# Changing a minibinder against a PqqD family protein

The target, a PqqD family protein: MSLDAVYITAGPDVVFEEFDGDLVVLNLTTGRYFGFNQAAGVIWRAMMESATPNEILASVAEHPVLNAEVMGGFVNRLVEFELLVVDPDGTSRTLESETVELLVAVAEVPTVESYDDLADLMVVDPIHDTDQAVGWPQTKQDG

The starting binder, 78 residues long: MIEELREILREAKNGNKEEIKEALKRLRYIVSPEIEKIIEELEKGDGGIDEVIEKIRDIITLYLLMAAFILYWWHKLQ

The site combines target strands, carrying F19, D22 and Y33, with a hydrophobic patch at target L118, L121, M122 and W136. The binder's helix 3 spans both, while helix 1 meets the strands and helix 2 the patch.

All structures and outcomes here are computed predictions, with no assay behind them. Each step starts from the baseline, the best design so far, and its changes carry forward only where stated.

## 1. R28Y

Does R28Y give the binder better affinity than the baseline has? Yes, predicted affinity is better, and Y28 joins the baseline. Neither side chain at this helix 2 position holds a lasting contact with the target here. A positive charge gives way to an aromatic ring, but the contacts do not explain the gain.

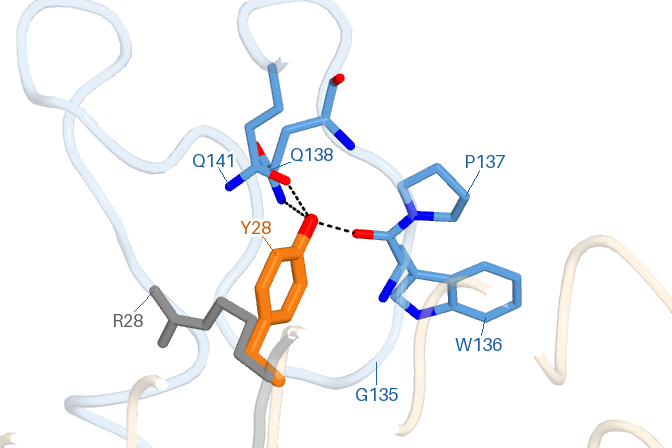
R28Y with the old binder laid onto the new pose, showing the old side chain in gray, the new in orange and target residues, including W136 and P137, in blue. In every panel, a dashed line is a polar contact in that particular model; only those that persist from model to model count as bonds in the text.

## 2. L9Y and I56G

What's the verdict on L9Y with I56G? Unfavourable, with much weaker predicted binding. In helix 1, Y9 keeps leucine's contact with target F19, reaches target D20 and hydrogen-bonds to target D22. However, the binder shifts, and its K13 loses a hydrogen bond to the target D20 backbone. Glycine at 56, outside the interface, may also destabilise helix 3.

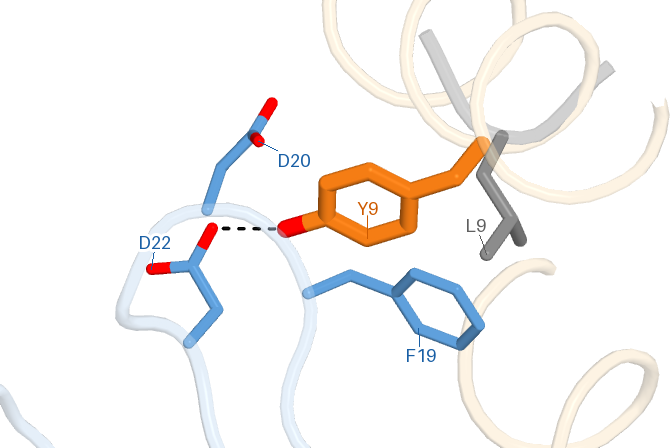
L9Y beside target F19, D20 and D22.

## 3. R57T and L64I

Would R57T with L64I leave binding unaffected? No, predicted binding drops. Binder residue 64 stays against target L118 but trades target M122 for L26, while position 57 has no stable partner either way. Both new side chains are beta-branched, which may suit helix 3 poorly.

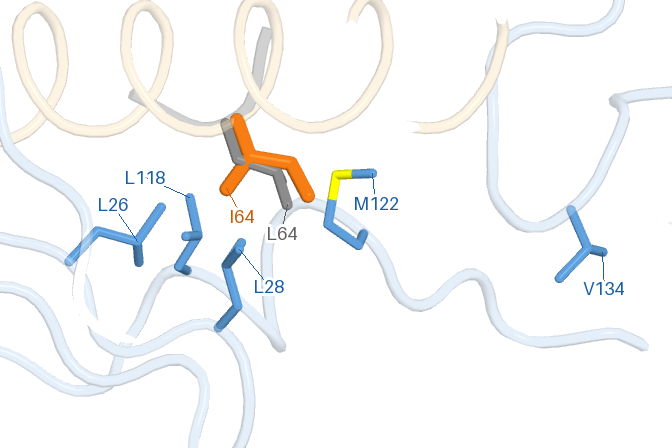
L64I among target L26, L118 and M122.

## 4. I39K

Is binding up, down or flat after I39K? Flat, by prediction. This helix 2 position has no regular contact with the target before or after, which may be why it accepts a charge.

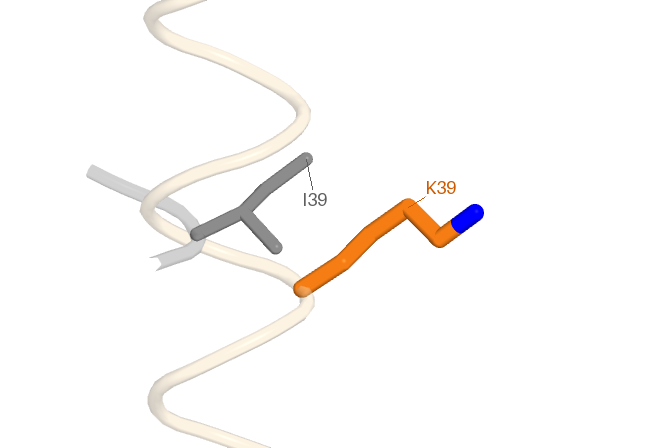
I39K, with no target residue near enough to draw.

## 5. I35P

How would a binder carrying I35P fare? It is predicted to do far worse than the baseline. Neither residue engages the target, so the cause is probably indirect: proline lacks a backbone NH for hydrogen bonding and may distort helix 2.

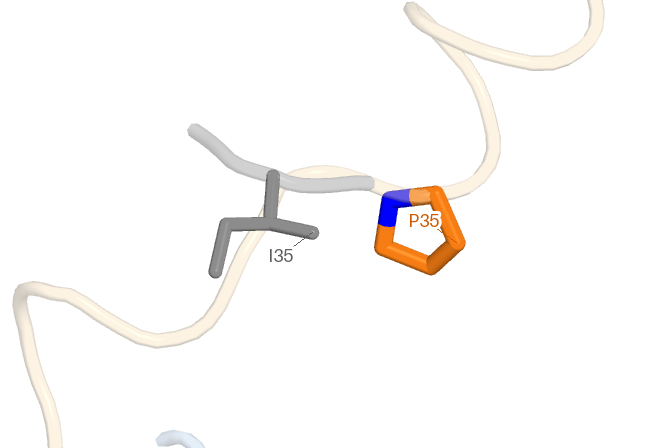
I35P with the old binder laid onto the new pose and no target residue in range.

## 6. A68P and L71F

Do A68P and L71F improve affinity? No, predicted affinity is far poorer. In the baseline, both helix 3 residues rest on target Y33, and binder L71 also meets target L118 and L121. The variant cannot be placed reliably, so its contacts are unknown. Proline may kink the helix, or phenylalanine may crowd the site.

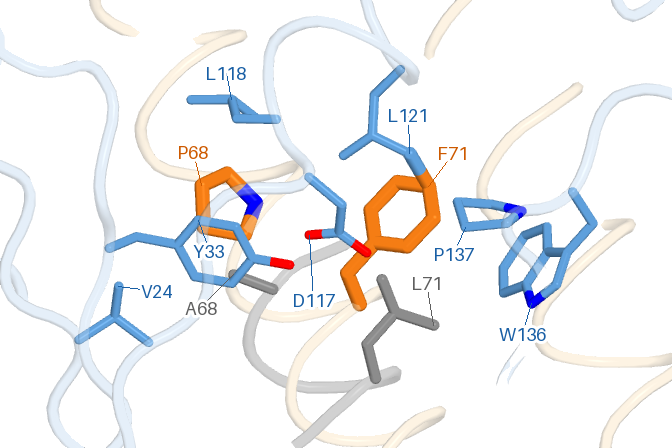
A68P and L71F with target Y33, L118 and L121.

## 7. L9F

What's the verdict on L9F? Strongly unfavourable for predicted binding. Both side chains lie against target F19, so the contacts leave the loss unexplained. Given step 2, an aromatic ring may be too bulky for this spot on helix 1.

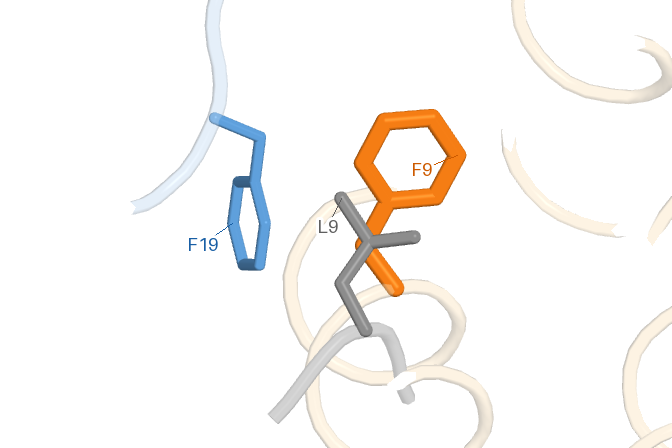
L9F next to target F19.

## 8. R6M and F69M

Is it true that R6M with F69M leaves binding unaffected? Yes, predicted binding is essentially unchanged. On helix 1, M6 settles against target F19, which arginine only grazes. On helix 3, M69 covers much the same strand surface as phenylalanine, exchanging target E17 for L23. The binder moves and gains a salt bridge from its K76 to target D22, without net benefit.

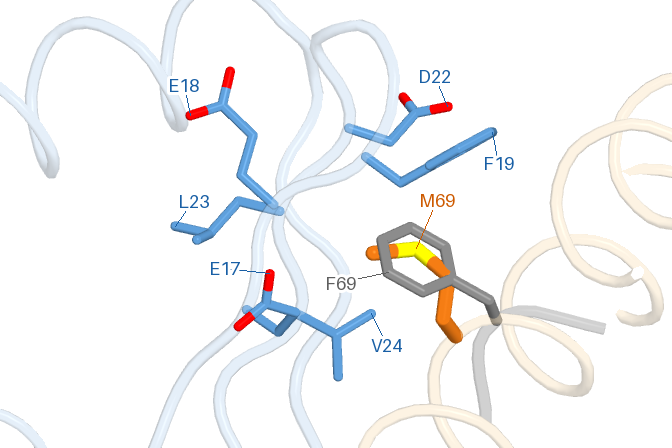
F69M over target E17, F19, L23 and V24.

## 9. I60H and F69W

Up, down or flat after I60H with F69W? Predicted binding is sharply down. On helix 3, H60 just brushes target M122, while W69 keeps broad strand contact and hydrogen-bonds to the target E17 backbone. The binder shifts, perhaps to fit the larger ring, and its K13 loses the hydrogen bond to target D20.

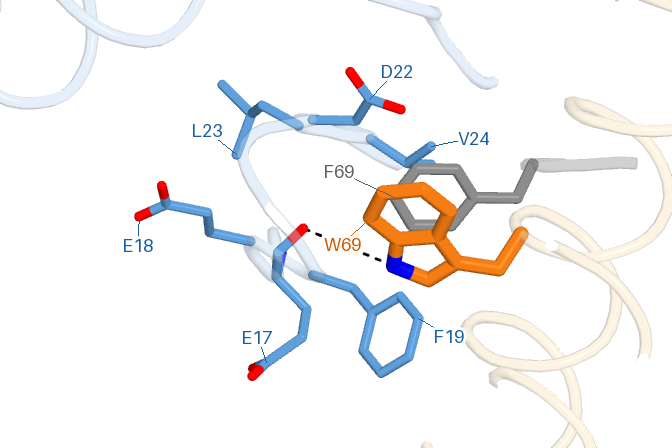
F69W over target E17, F19 and V24.

## 10. I60W

How would the binder fare with I60W? Its predicted binding is on par with the baseline. Neither side chain makes a persistent target contact, suggesting that this helix 3 position has room for bulk but gains nothing from it.

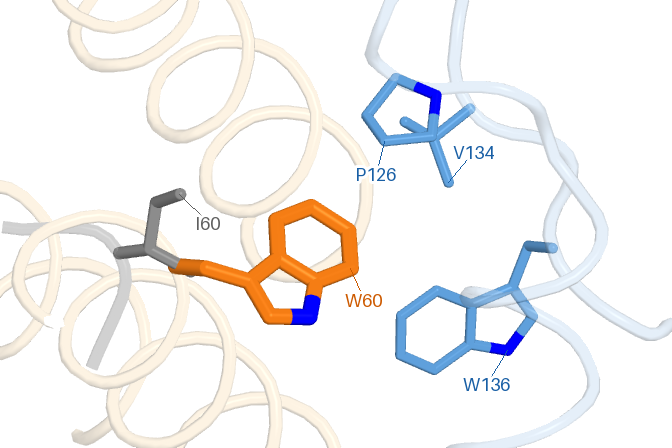
I60W with target P126, V134 and W136.

## 11. I35S and W73R

Do I35S and W73R give better affinity? No, modelled affinity is much poorer. On helix 3, W73 touches target F19 and hydrogen-bonds to target D22, whereas arginine offers only a salt bridge to D22. The binder moves, and its L64 leaves target L118. Serine at 35, off the interface, may also weaken the fold, so the cause is unresolved.

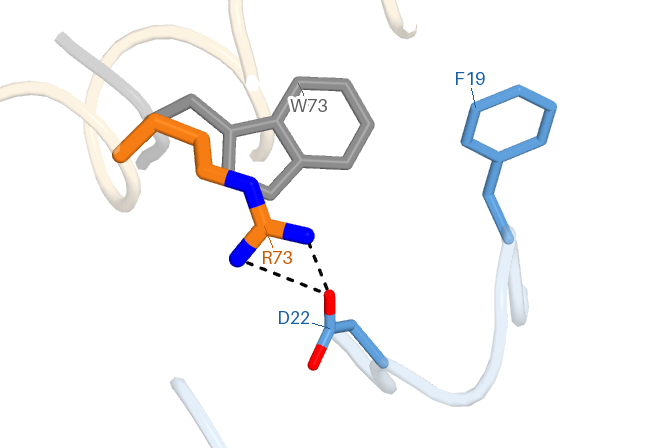
W73R beside target F19 and D22.

## 12. F69M and Y72A

What's the verdict on F69M with Y72A? Neutral, with predicted binding unchanged. In a shifted pose, binder M69 again covers the strands. Binder Y72 lies against target V24, G35 and Y115, while alanine only skims the surface, so that ring appears dispensable, at least alongside M69.

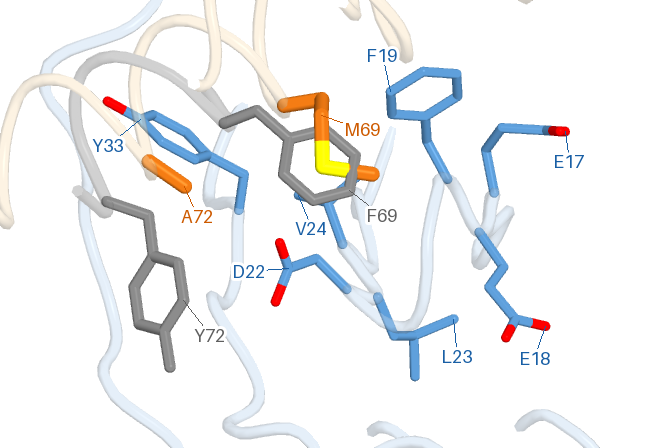
F69M and Y72A with target F19, V24 and Y33.

## 13. L9M

Would L9M leave binding unaffected? Yes, the prediction is about the same. Methionine preserves helix 1's contact with target F19. Its flexible hydrophobic chain probably fits where the rigid rings of steps 2 and 7 do not.

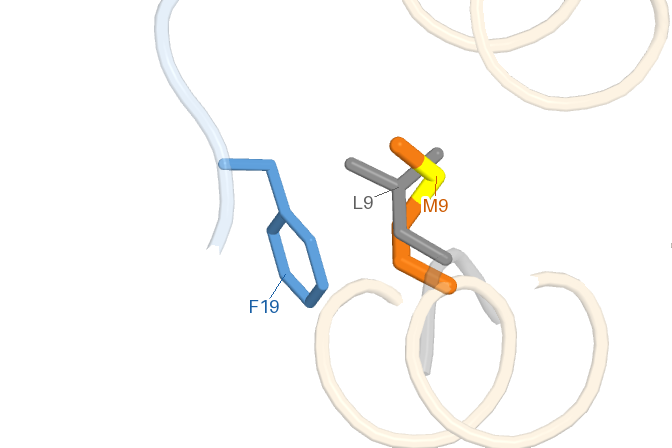
L9M next to target F19.

## 14. L65A and H75R

Up, down or flat after L65A with H75R? Predicted binding is far down. In the baseline's helix 3, L65 covers target V15, F16, E17 and L26, and H75 hydrogen-bonds to target Y33 and D117. The variant has no trustworthy placement. Alanine probably sacrifices packing and arginine may not match histidine's geometry, but their effects cannot be separated.

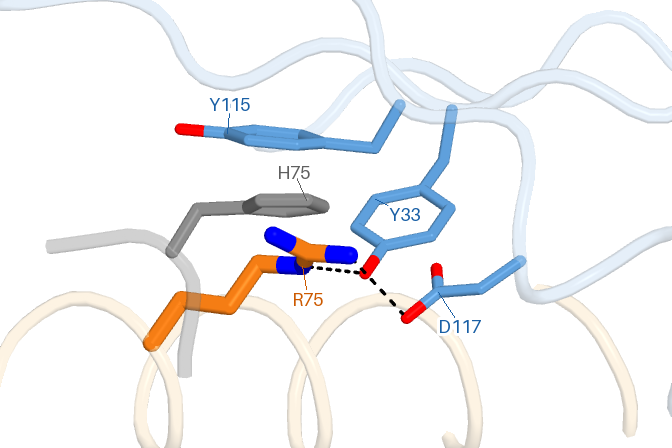
H75R with target Y33, Y115 and D117.

## 15. Y28R and L64Y

How would the binder fare with Y28R and L64Y? Worse than the baseline, by prediction. Binder Y64 keeps target M122 but swaps target L118 for L28. The pose changes, with binder R28 touching target P126 and binder L24 leaving target L121. Undoing step 1 could account for the loss, so tyrosine's own effect at 64 is unclear.

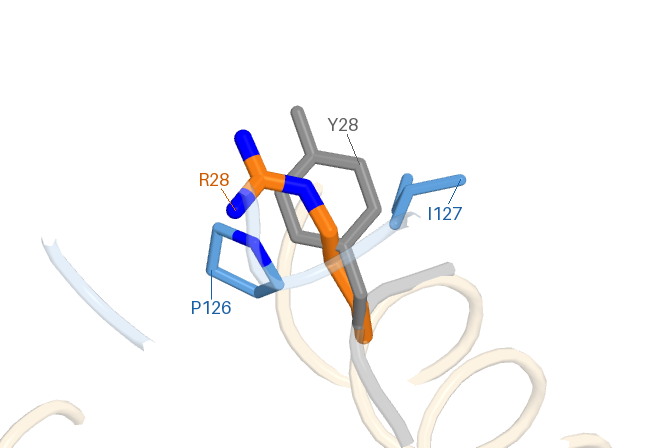
Y28R near target P126 and I127, with the old binder laid onto the new pose.

## 16. I35L and L71G

Do I35L and L71G raise affinity? No, predicted affinity is poorer. Glycine at binder 71 loses target L118 and scarcely reaches target Y33 and L121, and binder H75 loses its hydrogen bond to Y33. The missing side chain seems a likelier cause than the conservative I35L, which stays off the interface.

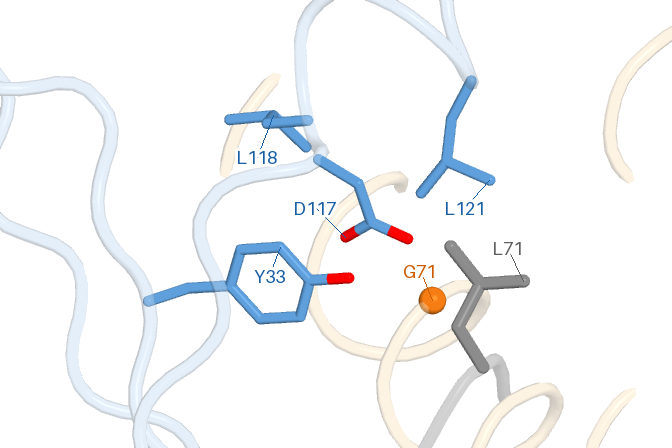
L71G facing target Y33, L118 and L121.

## 17. L64K and L71A

What's the verdict on L64K with L71A? Unfavourable, with far weaker computed binding. Binder K64 hydrogen-bonds to the backbone of target M122 and V124 but gives up target L118. The binder shifts, and its residues 71 and 24 both lose target L121. The new polar bonds apparently cannot replace the hydrophobic packing.

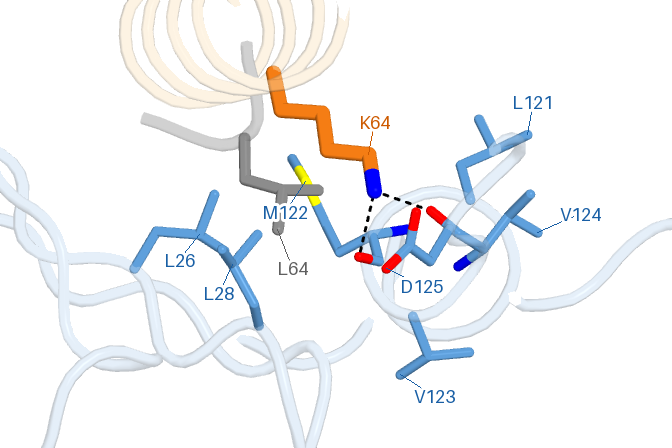
L64K near target L121, M122 and V124.

## 18. R10Y

Is it true that R10Y leaves binding unaffected? Yes, predicted binding hardly moves. From helix 1, both residues only graze target F19, so the ring seems to add no useful packing.

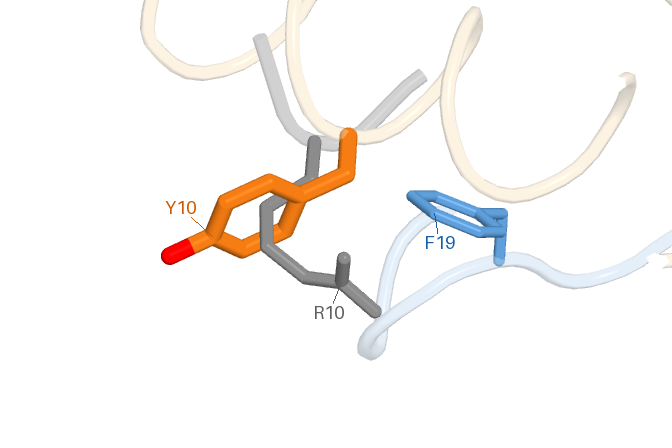
R10Y near target F19.

## 19. Y72L and W73Y

Up, down or flat after Y72L with W73Y? Predicted binding is up, and both changes join the baseline. On helix 3, L72 keeps target G35 and Y115 while releasing V24. Binder Y73 leaves target F19, but retains the hydrogen bond to target D22 and now rests against it. Binder L71 gains target W136, and binder K76 forms a salt bridge with target D22. Smaller side chains may let the helix seat better, though neither change is tested alone.

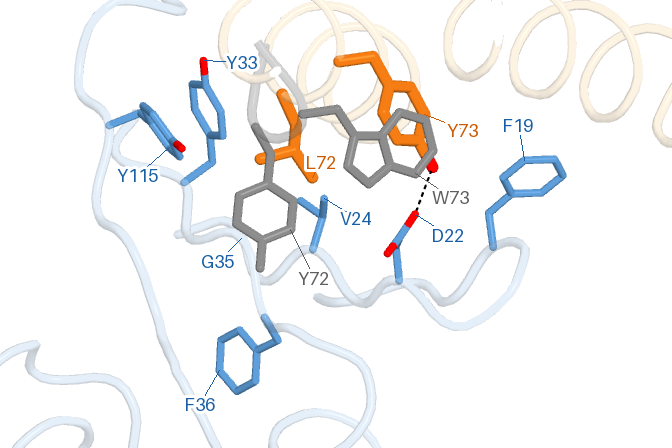
Y72L and W73Y with target D22, G35 and Y115.

## The resulting design

The best design carries R28Y, Y72L and W73Y, and is predicted to bind far better than the start. In its confidently modelled interface, binder Y28 lies against target P126 and I127, contacts that are not established at step 1.

Its sequence: MIEELREILREAKNGNKEEIKEALKRLYYIVSPEIEKIIEELEKGDGGIDEVIEKIRDIITLYLLMAAFILLYWHKLQ

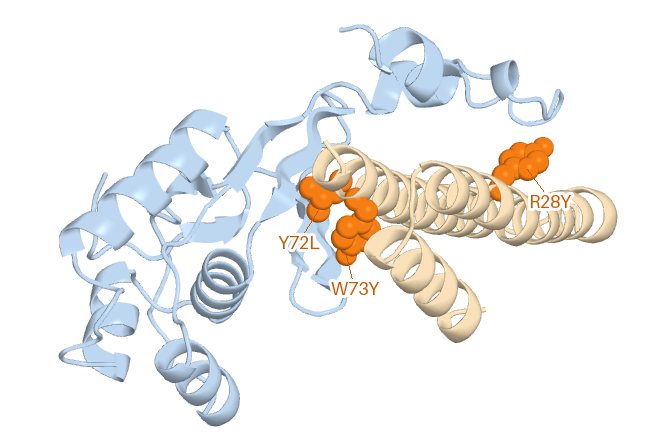
The whole final complex, with the target pale blue, the binder pale orange and side chains that differ from the start as orange spheres.

## What this target wants from a binder

The predictions favour a hydrophobic face on binder helix 3. Its L65 and F69 cover the target strands, A68 sits on target Y33, and L64 and L71 meet the patch around target L118. In paired changes, methionine is tolerated at 69, and leucine at 72 with tyrosine at 73 does better than the larger originals.

Around that face, the favoured design places binder K13 at target D20 and D22, binder Y73 and K76 at target D22, and binder H75 at target Y33 and D117. On the other helices, the predictions favour leucine or methionine at 9, against target F19, and tyrosine over arginine at 28.

The clearest things to avoid are an aromatic ring at binder position 9 and proline at 35, even though the latter lies off the interface. Paired changes also caution against proline in helix 3, shrinking L65 or L71, replacing L64, tryptophan at 69, and arginine at 73 or 75. An added hydrogen bond or salt bridge does not ensure better predicted binding, especially when existing contacts are lost.